The binder covers a surface of adenine phosphoribosyltransferase from Alphaproteobacteria made largely of loops, with hydrophobic, polar and charged side chains close together. Every structure here is computed, and each reported effect rests on a model's assessment of the interface rather than on a measurement.

Target sequence: MKEYETLDSLKNLVRAIPDYPKSGIMFRDITTLLSNPEGFKATVSGLCKPYKIGSIDTVVAIEARGFILGGAMADRLACGFVPLRKKGKLPYNTITQEYTLEYGTDAIEIHADAIDTNARVVIVDDLIATGGTAEASVKLIKQFSENIVGASFVIDISMLGGRQKLEKMGYNCNVLIEY

The starting design, a 72-residue helical minibinder: HSSKNLSVEELLEMARQIVELVRKGNFDEAAKLLESAGSSGMQLLVIIMYEFYDIDELSEFFKFLQEEDEQQ

A model of the two together, with the target as the first chain:
Amino acid sequence: MKEYETLDSLKNLVRAIPDYPKSGIMFRDITTLLSNPEGFKATVSGLCKPYKIGSIDTVVAIEARGFILGGAMADRLACGFVPLRKKGKLPYNTITQEYTLEYGTDAIEIHADAIDTNARVVIVDDLIATGGTAEASVKLIKQFSENIVGASFVIDISMLGGRQKLEKMGYNCNVLIEY
Amino acid sequence: HSSKNLSVEELLEMARQIVELVRKGNFDEAAKLLESAGSSGMQLLVIIMYEFYDIDELSEFFKFLQEEDEQQ
């Protein structure tokens, strides 16, 4: 990744907010990276780097910050964009995937006609933490296509193991910044 | 009980319970559950922050926690 290497300060563009939400925590705020023209360009280029133009049919993005990146990626890769949203947000016919909950439900949805059979799919979000949302996204997409080419994330919250979870499931994870 | 070595999966389940209390406005109960994680409480809060950031009531819960932090 030539631009990422020449912008070794890409990580430095991410705002660090100390003691948020509580003393001892360092919150990583991506908005300063996104608002920087060179930072945003480098971010989108890095997210796309594993994929050749013409090799991907659909970028699937997780709401809401994933949409920003997924739209730019889909345009760059010359393919379609499909949103995943929280339950109840999409109109029309949907397929729902629930996260495993003992005491409540949370879920993401996709339009039932969103992805062609055997489409070559890339998943994108701004960050990966525990990997639960990414795993749910994989399960939704697999109802249409087994061709999940990879997953791209700007930030990996490494202590939470989400990247490793996806890799153990057999999916290539592309991550630009690790914390 | 202040327990070490809670798995990420166990912490994620606790996070979902806390978030449900937050959605209902039960901030005191949510904070008590968070405290019950003991030494894992910081990791649990990191999970809540990054996995559940889209919950409308979460910003008010964070303010509630910061007020408790100042009292301690």
């Amino acid at each position: 990744m030539k631009e990422y290497e020449t912008l070794d300060s890409l990580k430095n563009l991410v705002r660090a907010i100390p003691d948020y939400p509580k003393s001892g925590i360092m919150f990583r705020d991506i908005t300063t990276l996104l608002s920087n023209p060179e930072g945003f360009k480098a971010t989108v280029s890095g997210l796309c780097k594993p994929y050749k133009i013409g090799s991907i049919d659909t970028v699937v993005a997780i709401e809401a910050r994933g949409f920003i990146l997924g739209g730019a990626m889909a345009d760059r890769l010359a393919c379609g964009f499909v949103p995943l949203r929280k339950k109840g947000k999409l109109p029309y016919n949907t397929i729902t995937q629930e996260y495993t909950l003992e005491y409540g439900t949370d879920a993401i949805e996709i339009h039932a006609d969103a992805i062609d059979t055997n489409a070559r799919v890339v998943i994108v979000d701004d960050l990966i933490a525990t990997g639960g949302t990414a795993e749910a996204s994989v399960k939704l997409i697999k109802q249409f296509s087994e061709n999940i080419v990879g997953a791209s994330f700007v930030i990996d919250i490494s202590m939470l193991g989400g990247r490793q979870k996806l890799e153990k499931m057999g999916y290539n994870c592309n991550v630009l910044i690790e914390y | 009980h202040s327990s070490k070595n809670l798995s990420v999966e166990e912490l994620l389940e606790m996070a979902r319970q806390i978030v449900e209390l937050v959605r209902k406005g039960n901030f005191d109960e949510a904070a008590k559950l968070l405290e019950s994680a003991g030494s894992s409480g910081m990791q649990l809060l990191v999970i809540i922050m990054y996995e559940f950031y889209d919950i409308d009531e979460l910003s008010e819960f964070f303010k509630f926690l910061q007020e408790e932090d100042e009292q301690q």

The binder's third helix lies across this surface, flanked by its first and fourth. Each design is compared with the reference, the best so far, and mutations always refer to the binder.

On the matter of Y53R, predicted binding improves. Tyr53, in the loop after the third helix, only packs against target Arg65. Arginine keeps that contact, reaches target Leu127 and forms salt bridges with target Asp125 and Asp126. The acidic pair probably outweighs the nearby positive charge of Arg65. This design becomes the reference.

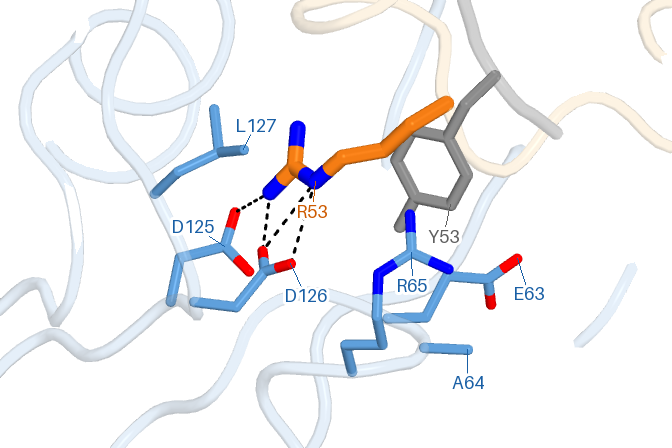
Y53R beside target Arg65, Asp125 and Asp126, with the old side chain gray, the new one orange and target residues blue. Dashes in these pictures mark polar contacts in a single prediction; a bond that most other predictions lack is treated as absent in the text.

In terms of predicted binding, R16K+R53Y is a step backward. Lys16, on the first helix, keeps the packing on target Leu101 and adds a hydrogen bond to the backbone of target Thr100, while Tyr53 gives up the aspartate salt bridges. Since this undoes the previous gain, the reversion is the likelier cause. Neither mutation is kept.

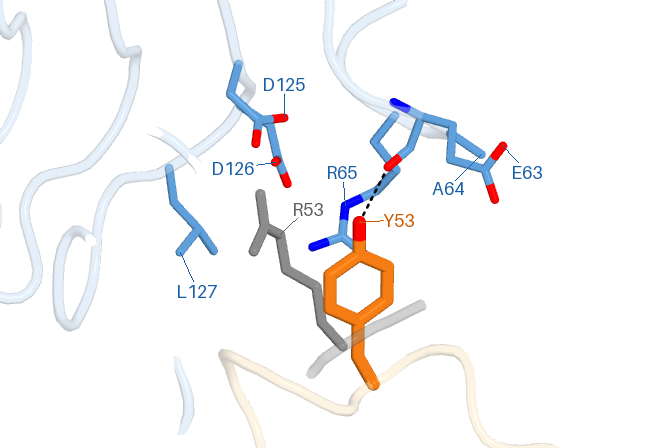
R53Y near target Arg65, Asp125 and Asp126.

L12E yields a binder predicted to grip the target about as firmly as the reference. Leu12, on the first helix, packs on target Thr130; glutamate does too, and adds a hydrogen bond to it. The new bond brings no clear benefit, so leucine stays.

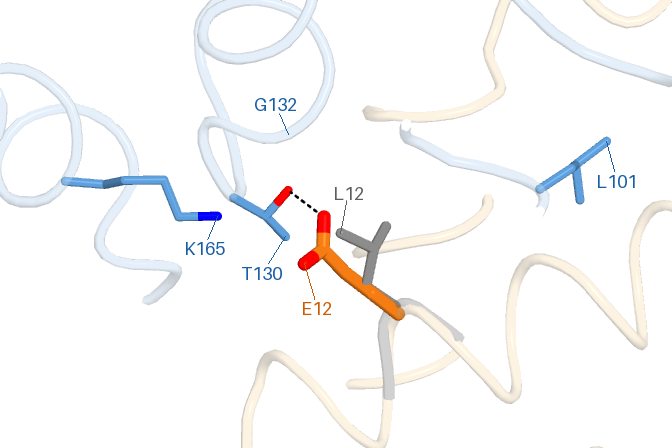
L12E near target Thr130 and Lys165.

With M49Y, computed binding decreases. Met49, on the third helix, touches target Pro21, Ile25 and Phe27, whereas tyrosine retains only Phe27. A flexible chain seems to fit this hydrophobic patch better than a rigid ring, and methionine remains.

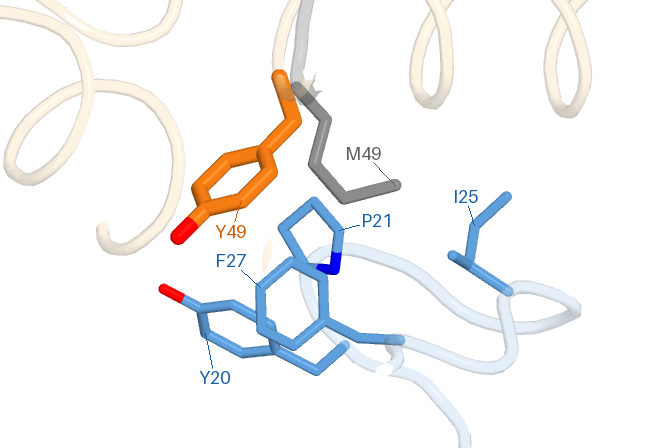
M49Y near target Pro21, Ile25 and Phe27.

As for Q43W, predicted binding suffers. Glutamine and tryptophan both pack on target Met159 and Leu160 from the third helix, so the added bulk finds no new partner. Salt bridges from binder Glu9 to target Lys165 and binder Asp54 to target Arg65 disappear, perhaps as the ring is accommodated. Gln43 stays.

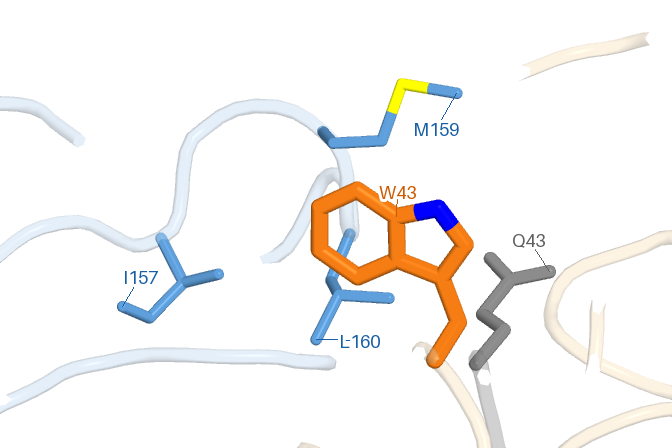
Q43W beside target Met159 and Leu160.

L44N is an improvement on the reference in modelled binding. Leu44, on the third helix, has no steady contact with the target, but asparagine packs on target Met159 and Leu160. The binder also shifts, bringing its Glu35 to target Lys22 and its Val8 to target Leu160. The gain may come from this reseating more than from the amide itself. The design becomes the reference.

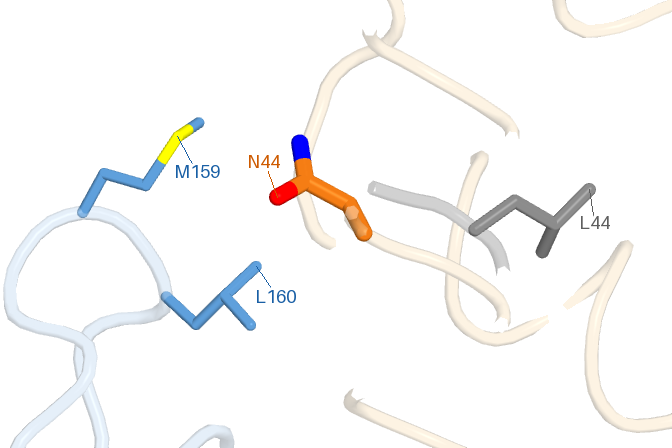
L44N near target Met159 and Leu160, with the old binder laid onto the new pose.

L12E+L65F yields a binder expected to hold the target less firmly. Glu12 again hydrogen-bonds to target Thr130. Phe65, on the fourth helix, covers target Pro21 and Lys22 as leucine did, while binder Met42 loses target Lys22 and Ile25. L12E was neutral on the earlier reference, which casts suspicion on L65F without isolating it. Both are dropped.

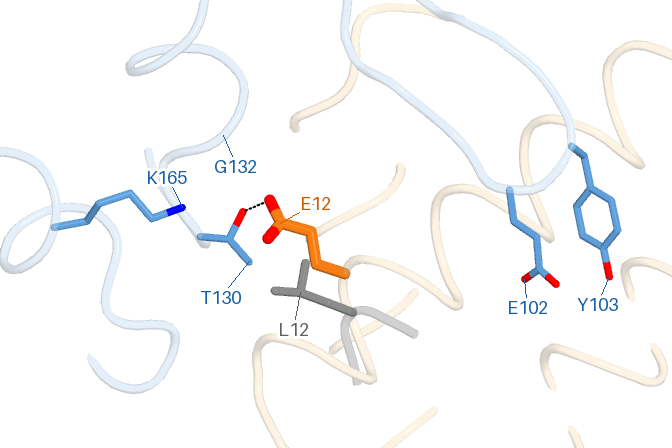
L12E near target Thr130, Gly132 and Lys165.

For N44E+L65F, computed binding decreases. Both new side chains keep their predecessors' partners: target Met159 and Leu160 for Glu44, target Pro21 and Lys22 for Phe65. A charge against hydrophobic residues may be costly, but L65F is common to this setback and the previous one, so the blame cannot be divided. The reference stands.

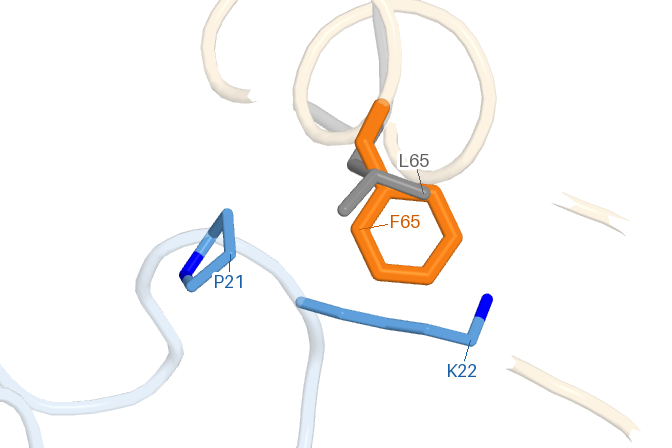
L65F against target Pro21 and Lys22.

On the matter of N44F, predicted binding suffers. Phenylalanine loses asparagine's contacts with target Met159 and Leu160, the pose shifts, and binder Glu35 no longer forms its salt bridge to target Lys22. Like the original leucine, this hydrophobic residue fails to engage the target, suggesting that a small polar one seats the helix better. Asn44 stays.

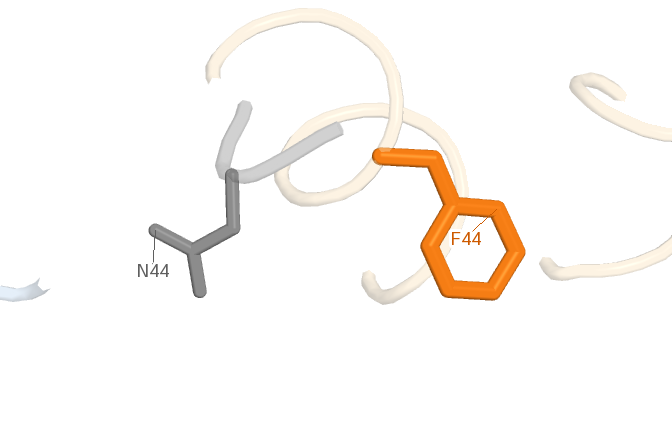
N44F, with the old binder laid onto the new pose and no target residue close enough to draw.

In modelled binding, V8F+F52W is neither a gain nor a loss. On the first helix, Phe8 trades target Leu160 for Thr130. At the end of the third, Trp52 keeps target Tyr103, loses Tyr99 and hydrogen-bonds to Thr130. The larger rings appear simply to exchange contacts, and neither is adopted.

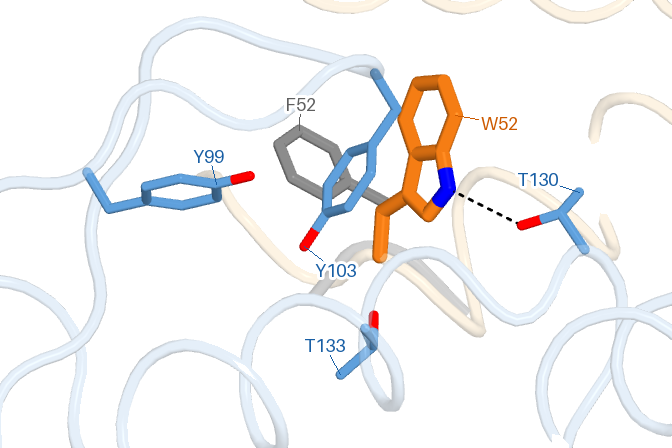
F52W among target Tyr99, Tyr103 and Thr130.

L12K+R16M yields a predicted grip much like that of the reference. Lys12 still packs on target Thr130 but puts its charge near target Lys165. Met16 packs on target Leu101, where arginine touched Glu102. This face of the first helix seems tolerant, though opposing effects could cancel. The reference is unchanged.

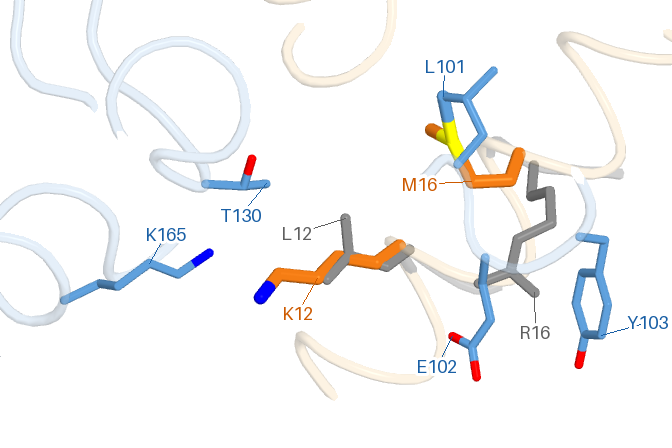
R16M and L12K near target Leu101, Glu102, Thr130 and Lys165.

With E51A, computed binding falls steeply. Glu51, on the third helix, hydrogen-bonds to the backbone of target Ala129, Thr130 and Gly131 and to the Thr130 side chain. Such a run of backbone amides is a natural cradle for a carboxylate. Alanine cannot supply one and merely grazes target Leu127 and Thr133, which probably explains the size of the loss. Glu51 is retained.

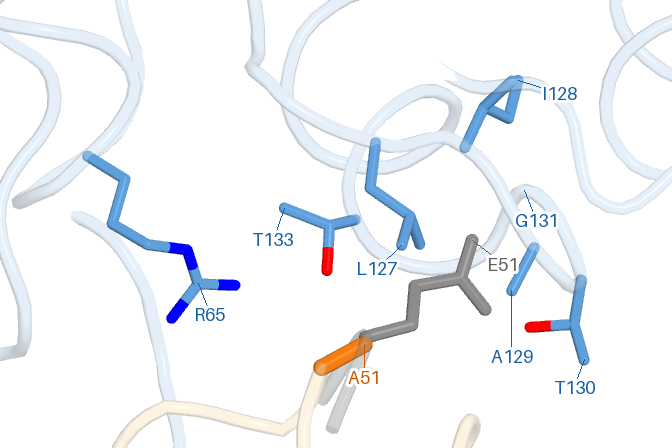
E51A beside target Leu127, Ala129, Thr130, Gly131 and Thr133.

As for R16K, predicted binding is essentially unaffected. Arginine packs on target Glu102, while lysine only brushes target Glu102 and Gly104. That contact seems to contribute little, which also supports blaming the reversion in R16K+R53Y. Arg16 remains.

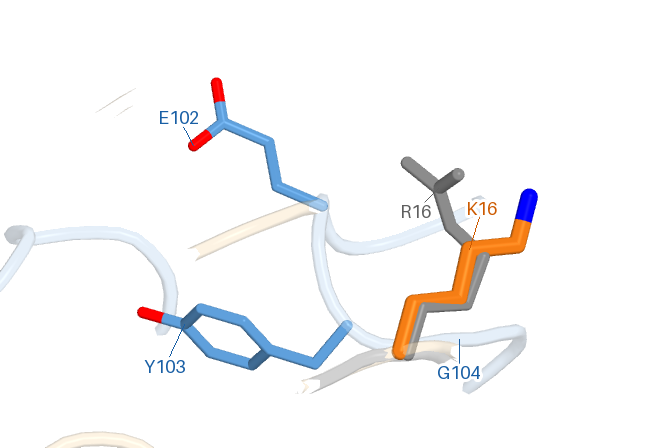
R16K near target Glu102 and Gly104.

In terms of predicted binding, Y50F is a long step backward. Tyr50, on the third helix, packs on target Phe27 and Arg65, with a backbone hydrogen bond to the latter. With phenylalanine, the model cannot place the binder with confidence. Only the hydroxyl is removed, so it appears important, although the reference's contacts do not show why. Tyrosine stays.

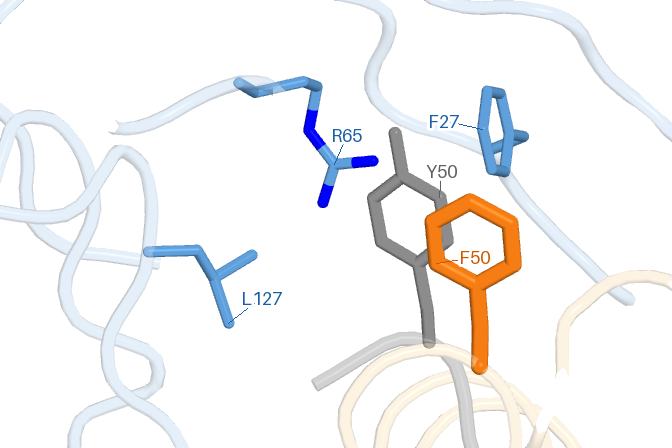
Y50F near target Phe27, Arg65 and Leu127.

L12P yields a binder predicted to hold on far less firmly. Proline loses leucine's packing on target Thr130 and scarcely reaches target Leu101. The pose shifts, breaking the salt bridge from binder Arg23 to target Asp106. Since glutamate and lysine were tolerated here, distortion of the first helix is the likely cause. The mutation is discarded.

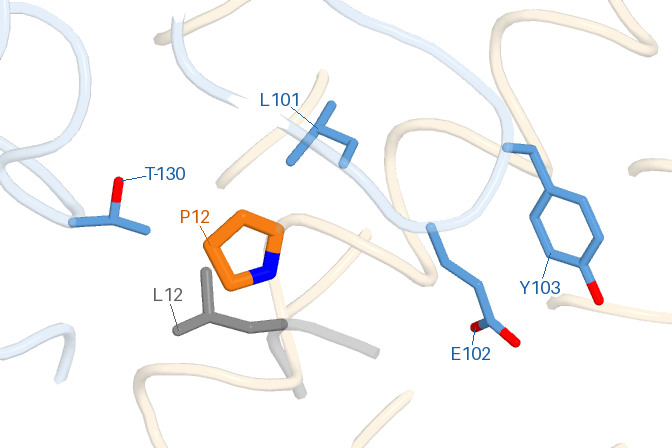
L12P near target Leu101 and Thr130.

For F52Y+F62Y, computed binding increases. Phe52 packs on target Tyr99 and Tyr103; Tyr52 instead lies against target Tyr99, Thr100, Leu101 and Gly132, with a backbone hydrogen bond to Tyr99. Tyr62, on the fourth helix, keeps phenylalanine's packing on target Tyr20 and Pro21. Elsewhere, binder Tyr50 gains a hydrogen bond to target Asp126, and binder Arg23 a salt bridge to target Glu102. The contacts change more at position 52, but neither mutation is tested alone. Both are kept.

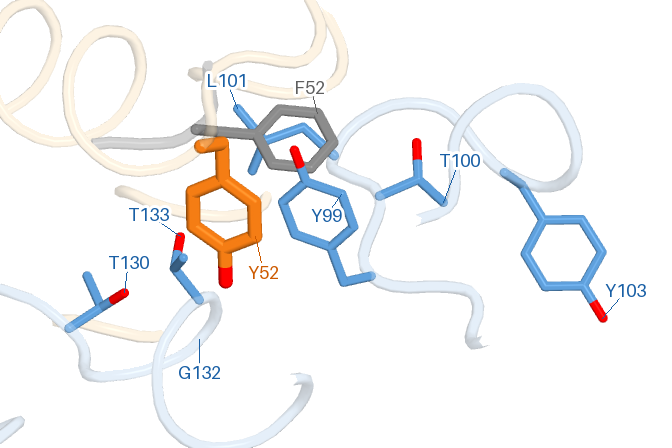
F52Y among target Tyr99, Thr100, Leu101, Tyr103 and Gly132.

This design, L44N+F52Y+Y53R+F62Y relative to the start, is the best overall, with a confidently modelled interface and far better predicted binding than the starting design.

Its sequence: HSSKNLSVEELLEMARQIVELVRKGNFDEAAKLLESAGSSGMQNLVIIMYEYRDIDELSEFYKFLQEEDEQQ

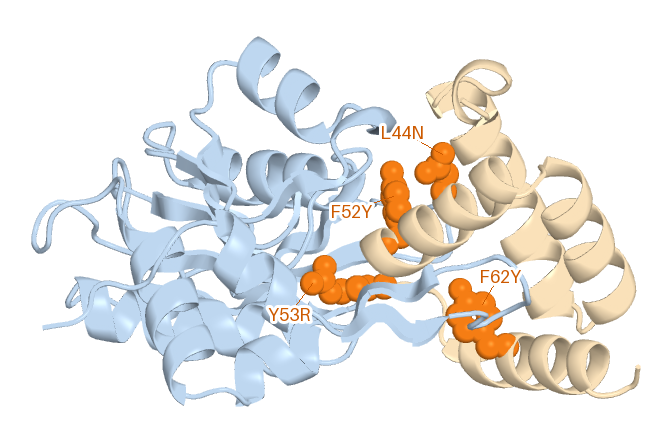
The final complex, target pale blue and binder pale orange, with side chains that differ from the start as orange spheres.

The predictions favor an interface centered on binder positions 50 to 53: tyrosine with its hydroxyl at 50, between target Phe27, Arg65 and Asp126; a carboxylate at 51 for the target's Ala129 to Gly131 backbone; and arginine at 53 for target Asp125 and Asp126. Tyrosines at 52, along target Tyr99 to Leu101, and at 62, on target Tyr20 and Pro21, are favored as a pair. Position 44 does best with the small, neutral asparagine beside target Leu160.

Binder positions 12 and 16 tolerate several side chains without a predicted gain. The predictions argue against trimming Glu51 or Tyr50, putting proline in the first helix, and placing the tested aromatic rings at 43, 44 or 49. Phe65 and Glu44 also look unpromising, though each is seen only in combination.